# Designing a nanobody against HypC

The binder covers a largely hydrophobic surface of HypC, a bacterial hydrogenase isoenzymes formation protein, where short strands and their adjoining loops come together. It is a 125-residue nanobody that meets this surface mainly through its CDR2 and CDR3 loops. Every structure and outcome here comes from computational prediction, and none from a laboratory measurement.

Target sequence: MCLAVPGEIISISGEDALTRTGQVRYGGSVREACLAFVPEAAVGDYILVHAGVAISVLQEDAAQRTFRALEDLK

Starting nanobody: QVQLVESGGGSVQAGGSLRLSCAASGRTFSLLAMAWFRQAPGKERENVAVILLEIGPTYYAESVKGRFTISRDNAKNTVYLQMNSLKPEDTAVYYCAAVEASDDPNFGEENFQYWGQGTQVTVSS

In silico complex, binder last:
């Protein structure tokens, strides 16, 4: 079972669409993710990440519900 | 190892359609994504489309958006490129490519590990 985790984009790098990356904050940690499949994403947006690749951009309240669900699983 | 074999190329009049197929064999369970690239005579090879295999999100070059569709058939380990509203500038050798999952995924051309032999597409006016 593979759980996609929401994170907040704090910076974006790269000009080429396929190699575009971002630094993403997941609570207390920051990890790099590929942003090639979410060209609409901007700094401050919340995204779902799977296998190091951002797969969707979340509305802010949807990101909050996802964070709460993950805490309930702990 | 993974082997990729393209098929479906050919000649077509402008405005027509073709469907390319890329059959993958070998250790395909390790693949993260598959893609189509193309190279016209005298030009650098360029990405056309990418699909993430497990989840399905797709990427398209601007020049083909709305005309081309990448898709897959998991049962056959096959990826397709449906090409509609073809133009003479779409004339090229089309290559299927694949990349394995890694800690730092990147979809630049040089990071694709497996390539097919290419299939010619010719669009006449």
């Amino acid at each position: 079972m593979c759980l996609a985790v929401p994170g907040e984009i704090i910076s974006i790098s790269g000009e080429d669409a396929l190699t575009r990356t971002g630094q993403v904050r997941y609570g207390g940690s920051v990890r790099e993710a590929c942003l090639a499949f979410v060209p609409e994403a901007a700094v401050g947006d919340y995204i779902l990440v799977h296998a190091g690749v951002a797969i969707s951009v979340l509305q802010e309240d949807a990101a909050q519900r996802t964070f709460r669900a993950l805490e309930d699983l702990k | 190892q993974v082997q990729l074999v393209e098929s479906g190329g050919g000649s077509v009049q402008a405005g027509g359609s073709l469907r390319l197929s890329c059959a993958a064999s070998g250790r395909t369970f390790s693949l993260l994504a598959m893609a189509w690239f193309r190279q016209a005579p005298g030009k650098e090879r360029e990405n056309v489309a990418v699909i993430l295999l497990e989840i399905g999100p797709t990427y398209y070059a601007e020049s083909v958006k709305g005309r081309f569709t990448i898709s897959r058939d998991n049962a056959k380990n096959t990826v397709y490129l449906q090409m509609n509203s073809l133009k003479p500038e779409d004339t090229a050798v089309y290559y299927c490519a694949a990349v394995e999952a890694s800690d730092d995924p990147n979809f630049g051309e040089e990071n694709f590990q497996y390539w097919g032999q290419g299939t010619q597409v010719t669009v006449s006016s």

Numbering runs sequentially along each chain, without an antibody numbering scheme. All substitutions are in the binder. Each variant is made from the running best and compared with it, beginning with the starting nanobody.

## The surface around the target's Phe37

How would you characterise the binding outcome of I55H with F107M? Predicted binding is greatly impaired. In the starting design, the binder's Ile55 in CDR2 lies against the target's His50 and Ile55, while Phe107 in CDR3 contacts the target's Leu18, Cys34, Phe37 and Val53. The variant has no reliable pose. Either a more polar side chain at 55 or the missing ring at 107 could be responsible.

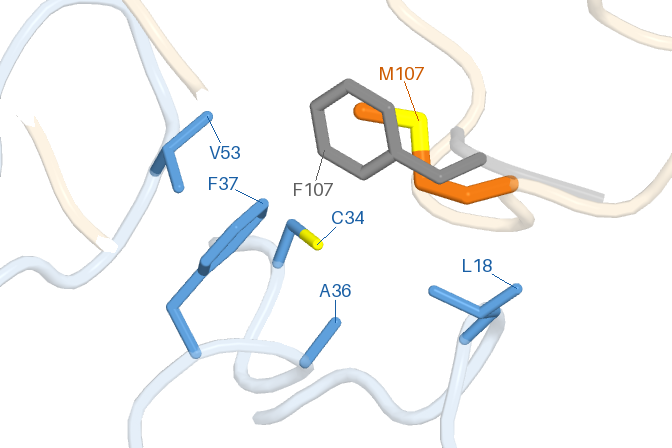
F107M laid onto the earlier pose, with the old side chain gray, the new one orange, and the target's Leu18, Cys34, Ala36, Phe37 and Val53 blue. Each close-up shows one of several predicted models, with close polar atoms joined by dashes; some don't hold up in repeat predictions, and the text doesn't count them.

Can I order F107D with G108D without worrying about losing binding? No, predicted binding drops sharply. The binder's Phe107 sits among nonpolar groups, and Gly108 only grazes the target's Leu18 and Thr19. No dependable pose emerges for the two aspartates. Burying a charge at 107 would probably be costly, though the substitutions are not tested separately.

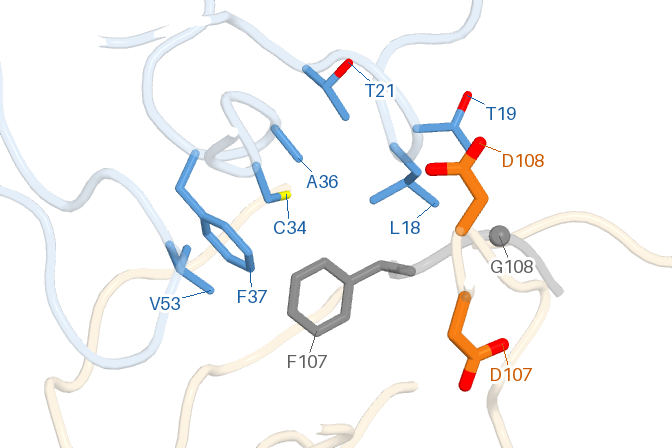
F107D and G108D laid onto the earlier pose, near the target's Leu18, Thr19, Cys34, Phe37 and Val53.

Does V50F reduce the binder's affinity for the target? Yes, predicted affinity decreases. The binder's Val50 in CDR2 rests against the target's Phe37. With phenylalanine there, the complex cannot be placed with confidence, perhaps because the ring overfills a space suited to valine.

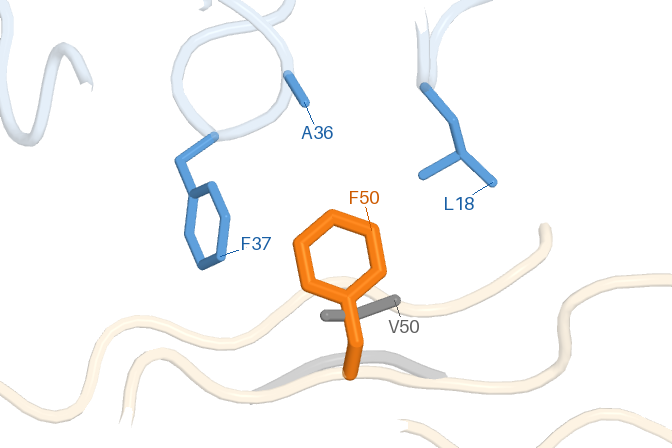
V50F beside the target's Leu18, Ala36 and Phe37.

What is the binding outcome of F107I alone? Modelled binding is impaired, so the starting design remains the running best. Isoleucine keeps the position hydrophobic, yet no trustworthy pose replaces the one in which Phe107 spans the target's Leu18, Cys34, Phe37 and Val53. The reach and flat shape of the ring seem to matter as well as its hydrophobicity.

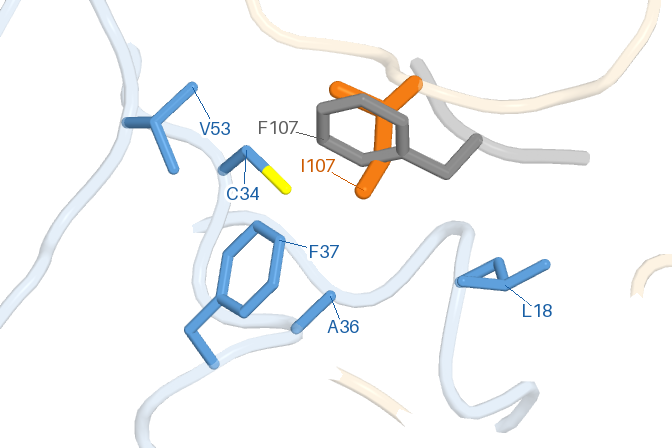
F107I among the target's Leu18, Cys34, Ala36, Phe37 and Val53.

## Contacts with the target's Val53, Thr19 and Glu32

Can I order L52M with N106K without risking binding? Yes, binding is predicted to improve greatly, and both substitutions enter the running best. In CDR2, Met52 contacts the target's Phe37 and Val53, as leucine did. In CDR3, Lys106 settles against the target's Thr19, which asparagine only brushed. The binder's Phe107 also gains a backbone-to-backbone hydrogen bond with the target's Leu18. Flexible methionine may fit better, or lysine's long aliphatic stem may help seat the loop, but the credit cannot be divided.

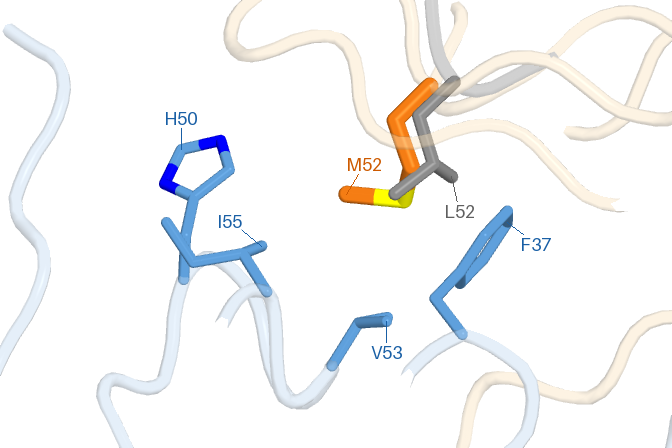
L52M beside the target's Phe37, His50, Val53 and Ile55.

Does D104N reduce affinity? No, computed affinity increases, and Asn104 joins the running best. Asp104 in CDR3 held a negative charge close to the target's negative Glu32. Asparagine is about the same size but neutral, and it rests against that glutamate. Relief of charge repulsion is the likely explanation.

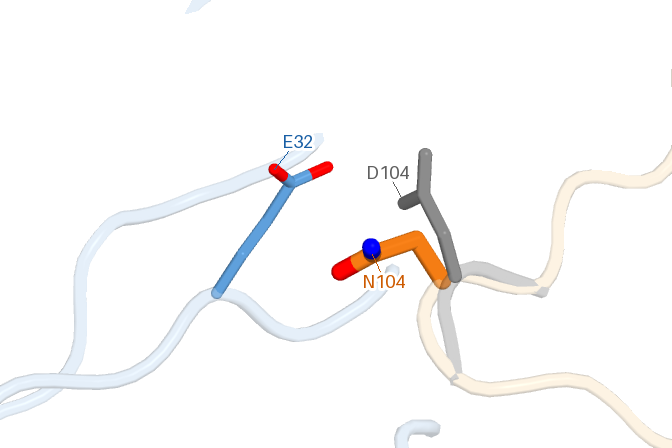
D104N next to the target's Glu32.

How would you characterise K106Y with G108N? Predicted binding is much weaker, and the pair is set aside. Tyr106 keeps the lysine's contacts with the target's Thr19 and Thr21 and adds a hydrogen bond to Glu32. Asn108 lies against the target's Thr19, which glycine hardly reached. These added contacts do not explain the loss. Removing a positive charge near Glu32, or giving up glycine's backbone freedom, might contribute.

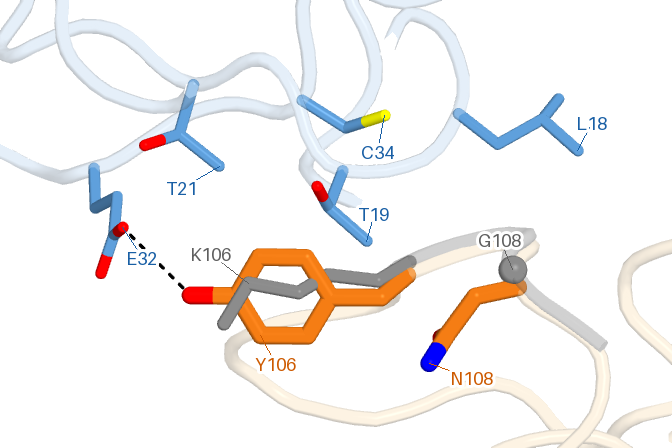
K106Y and G108N with the target's Leu18, Thr19, Thr21, Glu32 and Cys34.

## CDR1 and the target's Ala51

Is L32H with E110K safe to order? No, binding is expected to drop. His32 in CDR1 only skims the target's Ala51 and Val53, as leucine did. In CDR3, Glu110 had a faint contact with the target's Thr19, while Lys110 has no persistent contact. The binder's Val50 gains one with the target's Leu18. These small shifts leave the cause unclear.

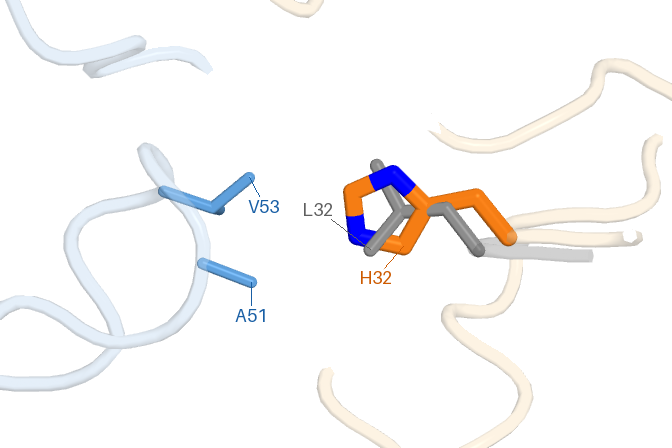
L32H near the target's Ala51 and Val53.

Does L32M alone lower affinity? Yes, modelled affinity falls. Met32 presses more closely on the target's Ala51 than leucine did, though the faint contact with Val53 goes, and the binder's Val50 again reaches the target's Leu18. The contacts offer no clear reason for the loss. Leucine may help support the neighbouring binder loops.

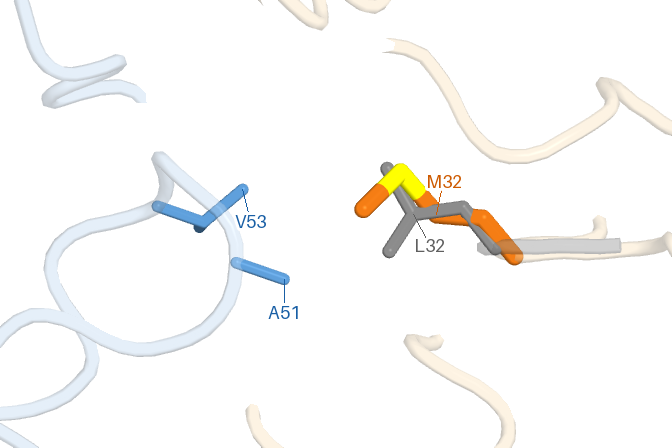
L32M near the target's Ala51 and Val53.

## CDR2 and CDR3 along the rim of the patch

What is the binding outcome of P57K with G108Y? Predicted binding is impaired. Lys57 in CDR2 keeps proline's contacts with the target's Phe37 and Ile55 and adds a hydrogen bond to the latter's backbone. The binder's Tyr108 meets the target's Thr19, and Met52 reaches the target's Ile55. However, the binder's Glu54 loses its hydrogen bond to the target's His50, Lys106 leaves Thr19, and Phe107 loses its backbone bond to Leu18. The new contacts apparently fail to make up for those displaced.

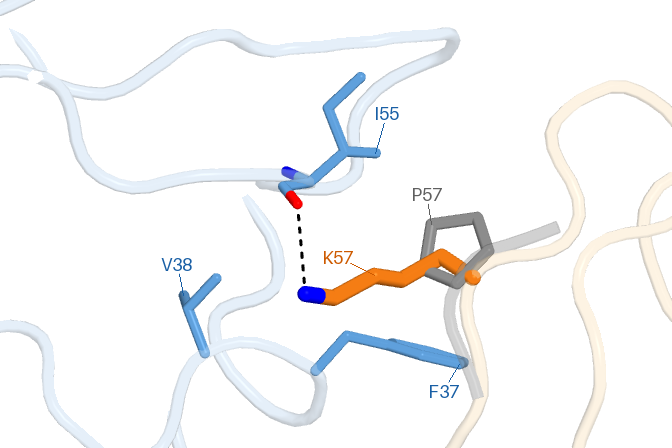
P57K beside the target's Phe37, Val38 and Ile55.

Can I order S102T with P105T and expect to keep binding? No, computed binding drops steeply. In CDR3, Ser102 just reached the target's Ala51, and Thr102 makes no lasting contact. Pro105 lay across the target's Gly52 and Val53, whereas Thr105 keeps only Val53. The binder's Met52 picks up the target's Ile55. Proline's rigid ring may hold the loop in shape, though either substitution could contribute.

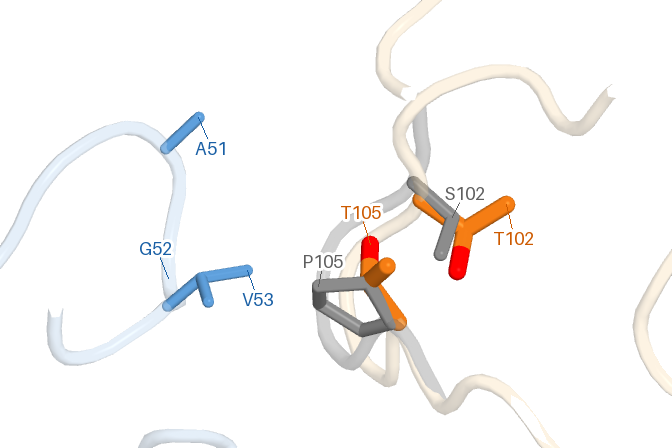
P105T and S102T with the target's Ala51, Gly52 and Val53.

Does L32I with G108T reduce affinity? Yes, predicted affinity falls a long way. The binder's Ile32 stays as marginal to the target's Ala51 and Val53 as leucine was. Thr108 moves against the target's Leu18, while the binder's Phe107 loses both its packing and its backbone bond with that leucine, and Lys106 leaves the target's Thr19. A branched side chain at 108 may pry the loop away, although its effect is not isolated.

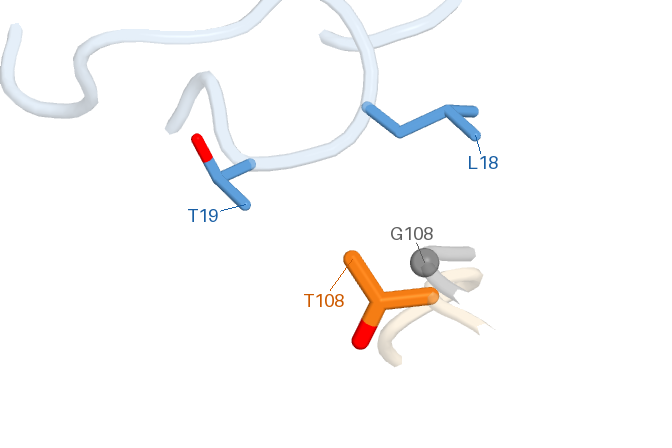
G108T beside the target's Leu18 and Thr19.

How would you characterise E54I with Y59M? Modelled binding is weaker. Glu54 in CDR2 touched the target's Cys2 and hydrogen-bonded to His50. Isoleucine cannot form that bond and keeps no regular contact. Met59, also in CDR2, retains tyrosine's contacts with the target's Leu18 and Phe37 and adds Ala36. The lost polar anchor, the lost aromatic ring or both could account for the decline.

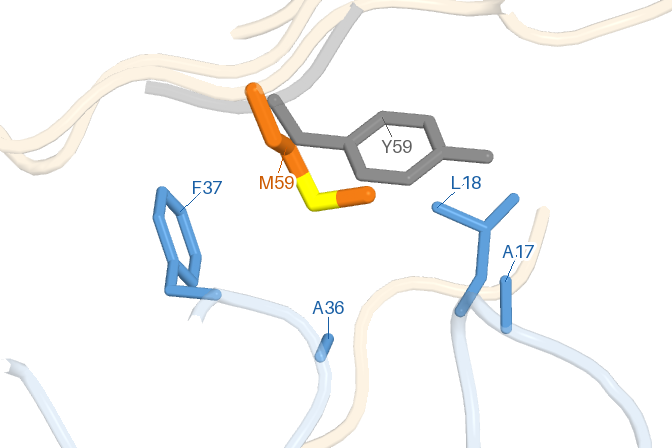
Y59M with the target's Ala17, Leu18, Ala36 and Phe37.

## CDR2 and CDR3 over the target's Leu18, Phe37 and Val53

Can I order T58R with F107G without concern for binding? No, binding is predicted to drop severely. Thr58 in CDR2 makes only glancing contact with the target's Phe37. Phe107 supplies the backbone bond to the target's Leu18 and fills the space between Leu18, Cys34, Phe37 and Val53. The variant yields no credible pose. Emptying that space is the likelier cause, given the earlier results at 107, but arginine may also play a part.

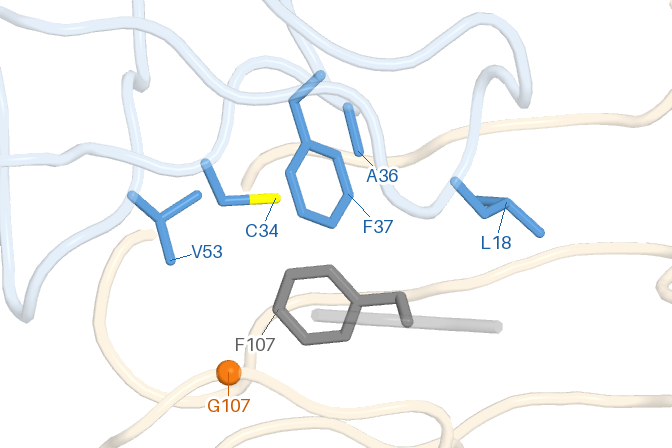
F107G laid onto the earlier pose, among the target's Leu18, Cys34, Ala36, Phe37 and Val53.

Does M52F with P105M reduce affinity? Yes, computed affinity decreases greatly. The binder's Phe52 keeps methionine's contacts with the target's Phe37 and Val53 and extends to His50 and Ile55. Met105 holds the target's Val53 but loses Gly52, as threonine did. This again suggests a structural role for proline, although the bulkier ring at 52 may also crowd the interface.

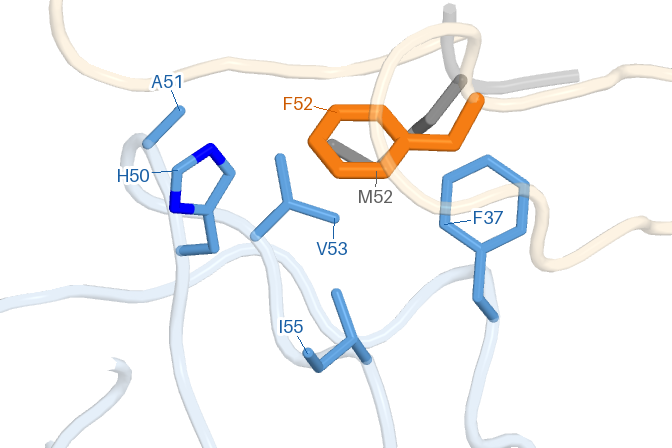
M52F among the target's Phe37, His50, Ala51, Val53 and Ile55.

What is the binding outcome of Y59L with G108Y? Predicted binding is greatly impaired. The binder's Leu59 keeps tyrosine's contacts with the target's Leu18 and Phe37 and adds Ala36. Tyr108 leans on the target's Thr19, while Lys106 loses that contact and Phe107 loses its packing and backbone bond with the target's Leu18. Similar losses accompanied the earlier tyrosine and threonine at 108, which points to crowding there without clearing Y59L.

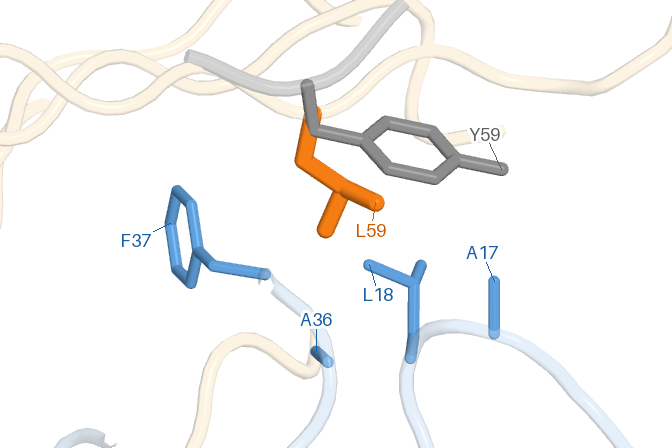
Y59L with the target's Ala17, Leu18, Ala36 and Phe37.

Can I order P57L with A101Y without worrying about binding? Yes, binding is expected to improve, and the pair enters the running best. The binder's Leu57 covers the target's Phe37 and Ile55, as proline did. In CDR3, Tyr101 reaches the target's Ala51, whereas alanine had no consistent contact. Both may bury more nonpolar surface, but neither is tested alone.

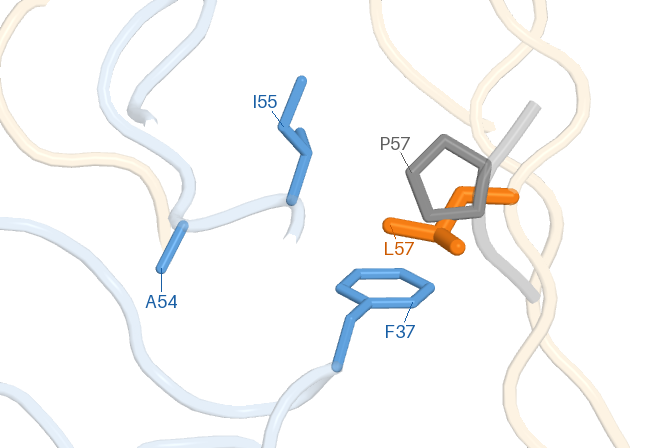
P57L beside the target's Phe37, Ala54 and Ile55.

Does F107L reduce affinity? Yes, predicted affinity decreases, and phenylalanine stays. Leu107 still contacts the target's Leu18, Cys34 and Phe37, but it misses Val53 and lacks the backbone bond to Leu18. The binder's Val50 shifts from the target's Phe37 to Leu18, Pro105 loses Val53, and Lys106 loses Thr19, while Asn104 gains a hydrogen bond to the target's Glu32. Leucine seems too short to span the site, letting its neighbours slip.

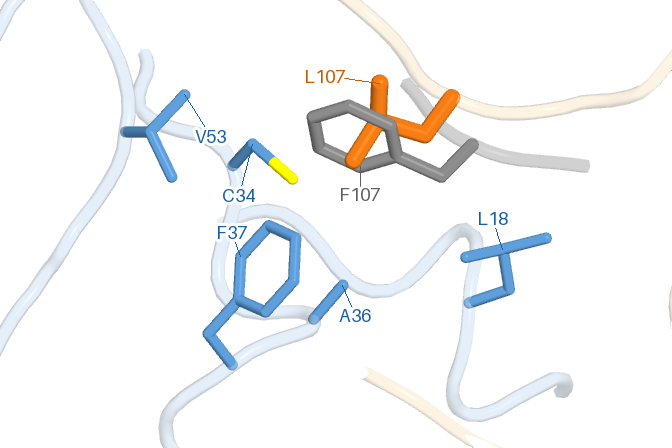
F107L among the target's Leu18, Cys34, Ala36, Phe37 and Val53.

## What HypC wants from a binder

The best design overall carries L52M, P57L, A101Y, D104N and N106K. It is predicted to bind far better than the starting nanobody, with a confidently modelled interface.

Final nanobody: QVQLVESGGGSVQAGGSLRLSCAASGRTFSLLAMAWFRQAPGKERENVAVIMLEIGLTYYAESVKGRFTISRDNAKNTVYLQMNSLKPEDTAVYYCAAVEYSDNPKFGEENFQYWGQGTQVTVSS

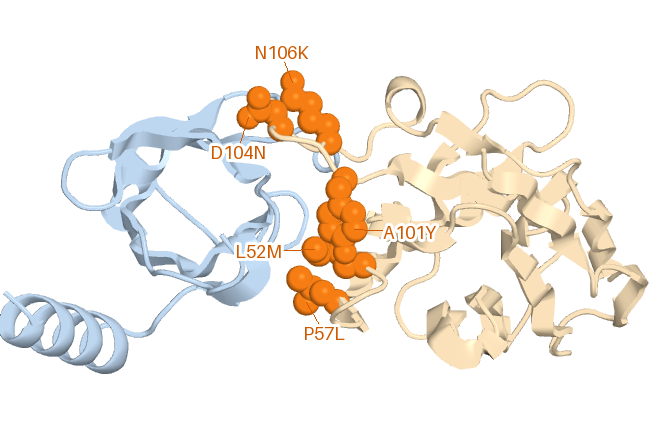
The whole final complex, with the target pale blue, the binder pale orange and the side chains that differ from the start as orange spheres.

The predictions favor close hydrophobic coverage of the target's Leu18, Cys34, Phe37 and Val53. The binder's Phe107 spans all four and bonds to the Leu18 backbone, and no replacement tried matches it. Around the target's Phe37, the favored binder has a small Val50, a flexible Met52, an aliphatic Leu57 and an aromatic Tyr59. Its Ile55 meets the target's Ile55, and framework Asn47 touches the target's Leu18.

At the edges, the predictions favor a neutral Asn104 facing the target's Glu32 and a hydrogen-bonding Glu54 at the target's His50. The binder's Lys106 lies along the target's Thr19 and Thr21, Pro105 over Gly52 and Val53, and Tyr101 against Ala51. Apart from positions 50, 104 and 107, support for these choices comes from paired substitutions or modelled contacts alone.

The predictions argue against a negative charge beside the target's Glu32, a large ring at binder position 50, and a smaller or charged side chain at 107. They also favor keeping the binder's Leu32 and Gly108, although neither makes much contact and Gly108 is only ever replaced alongside another residue. Extra contacts are a poor guide on this surface, especially when they come at the expense of those that hold CDR3 against the target's Leu18 and Thr19.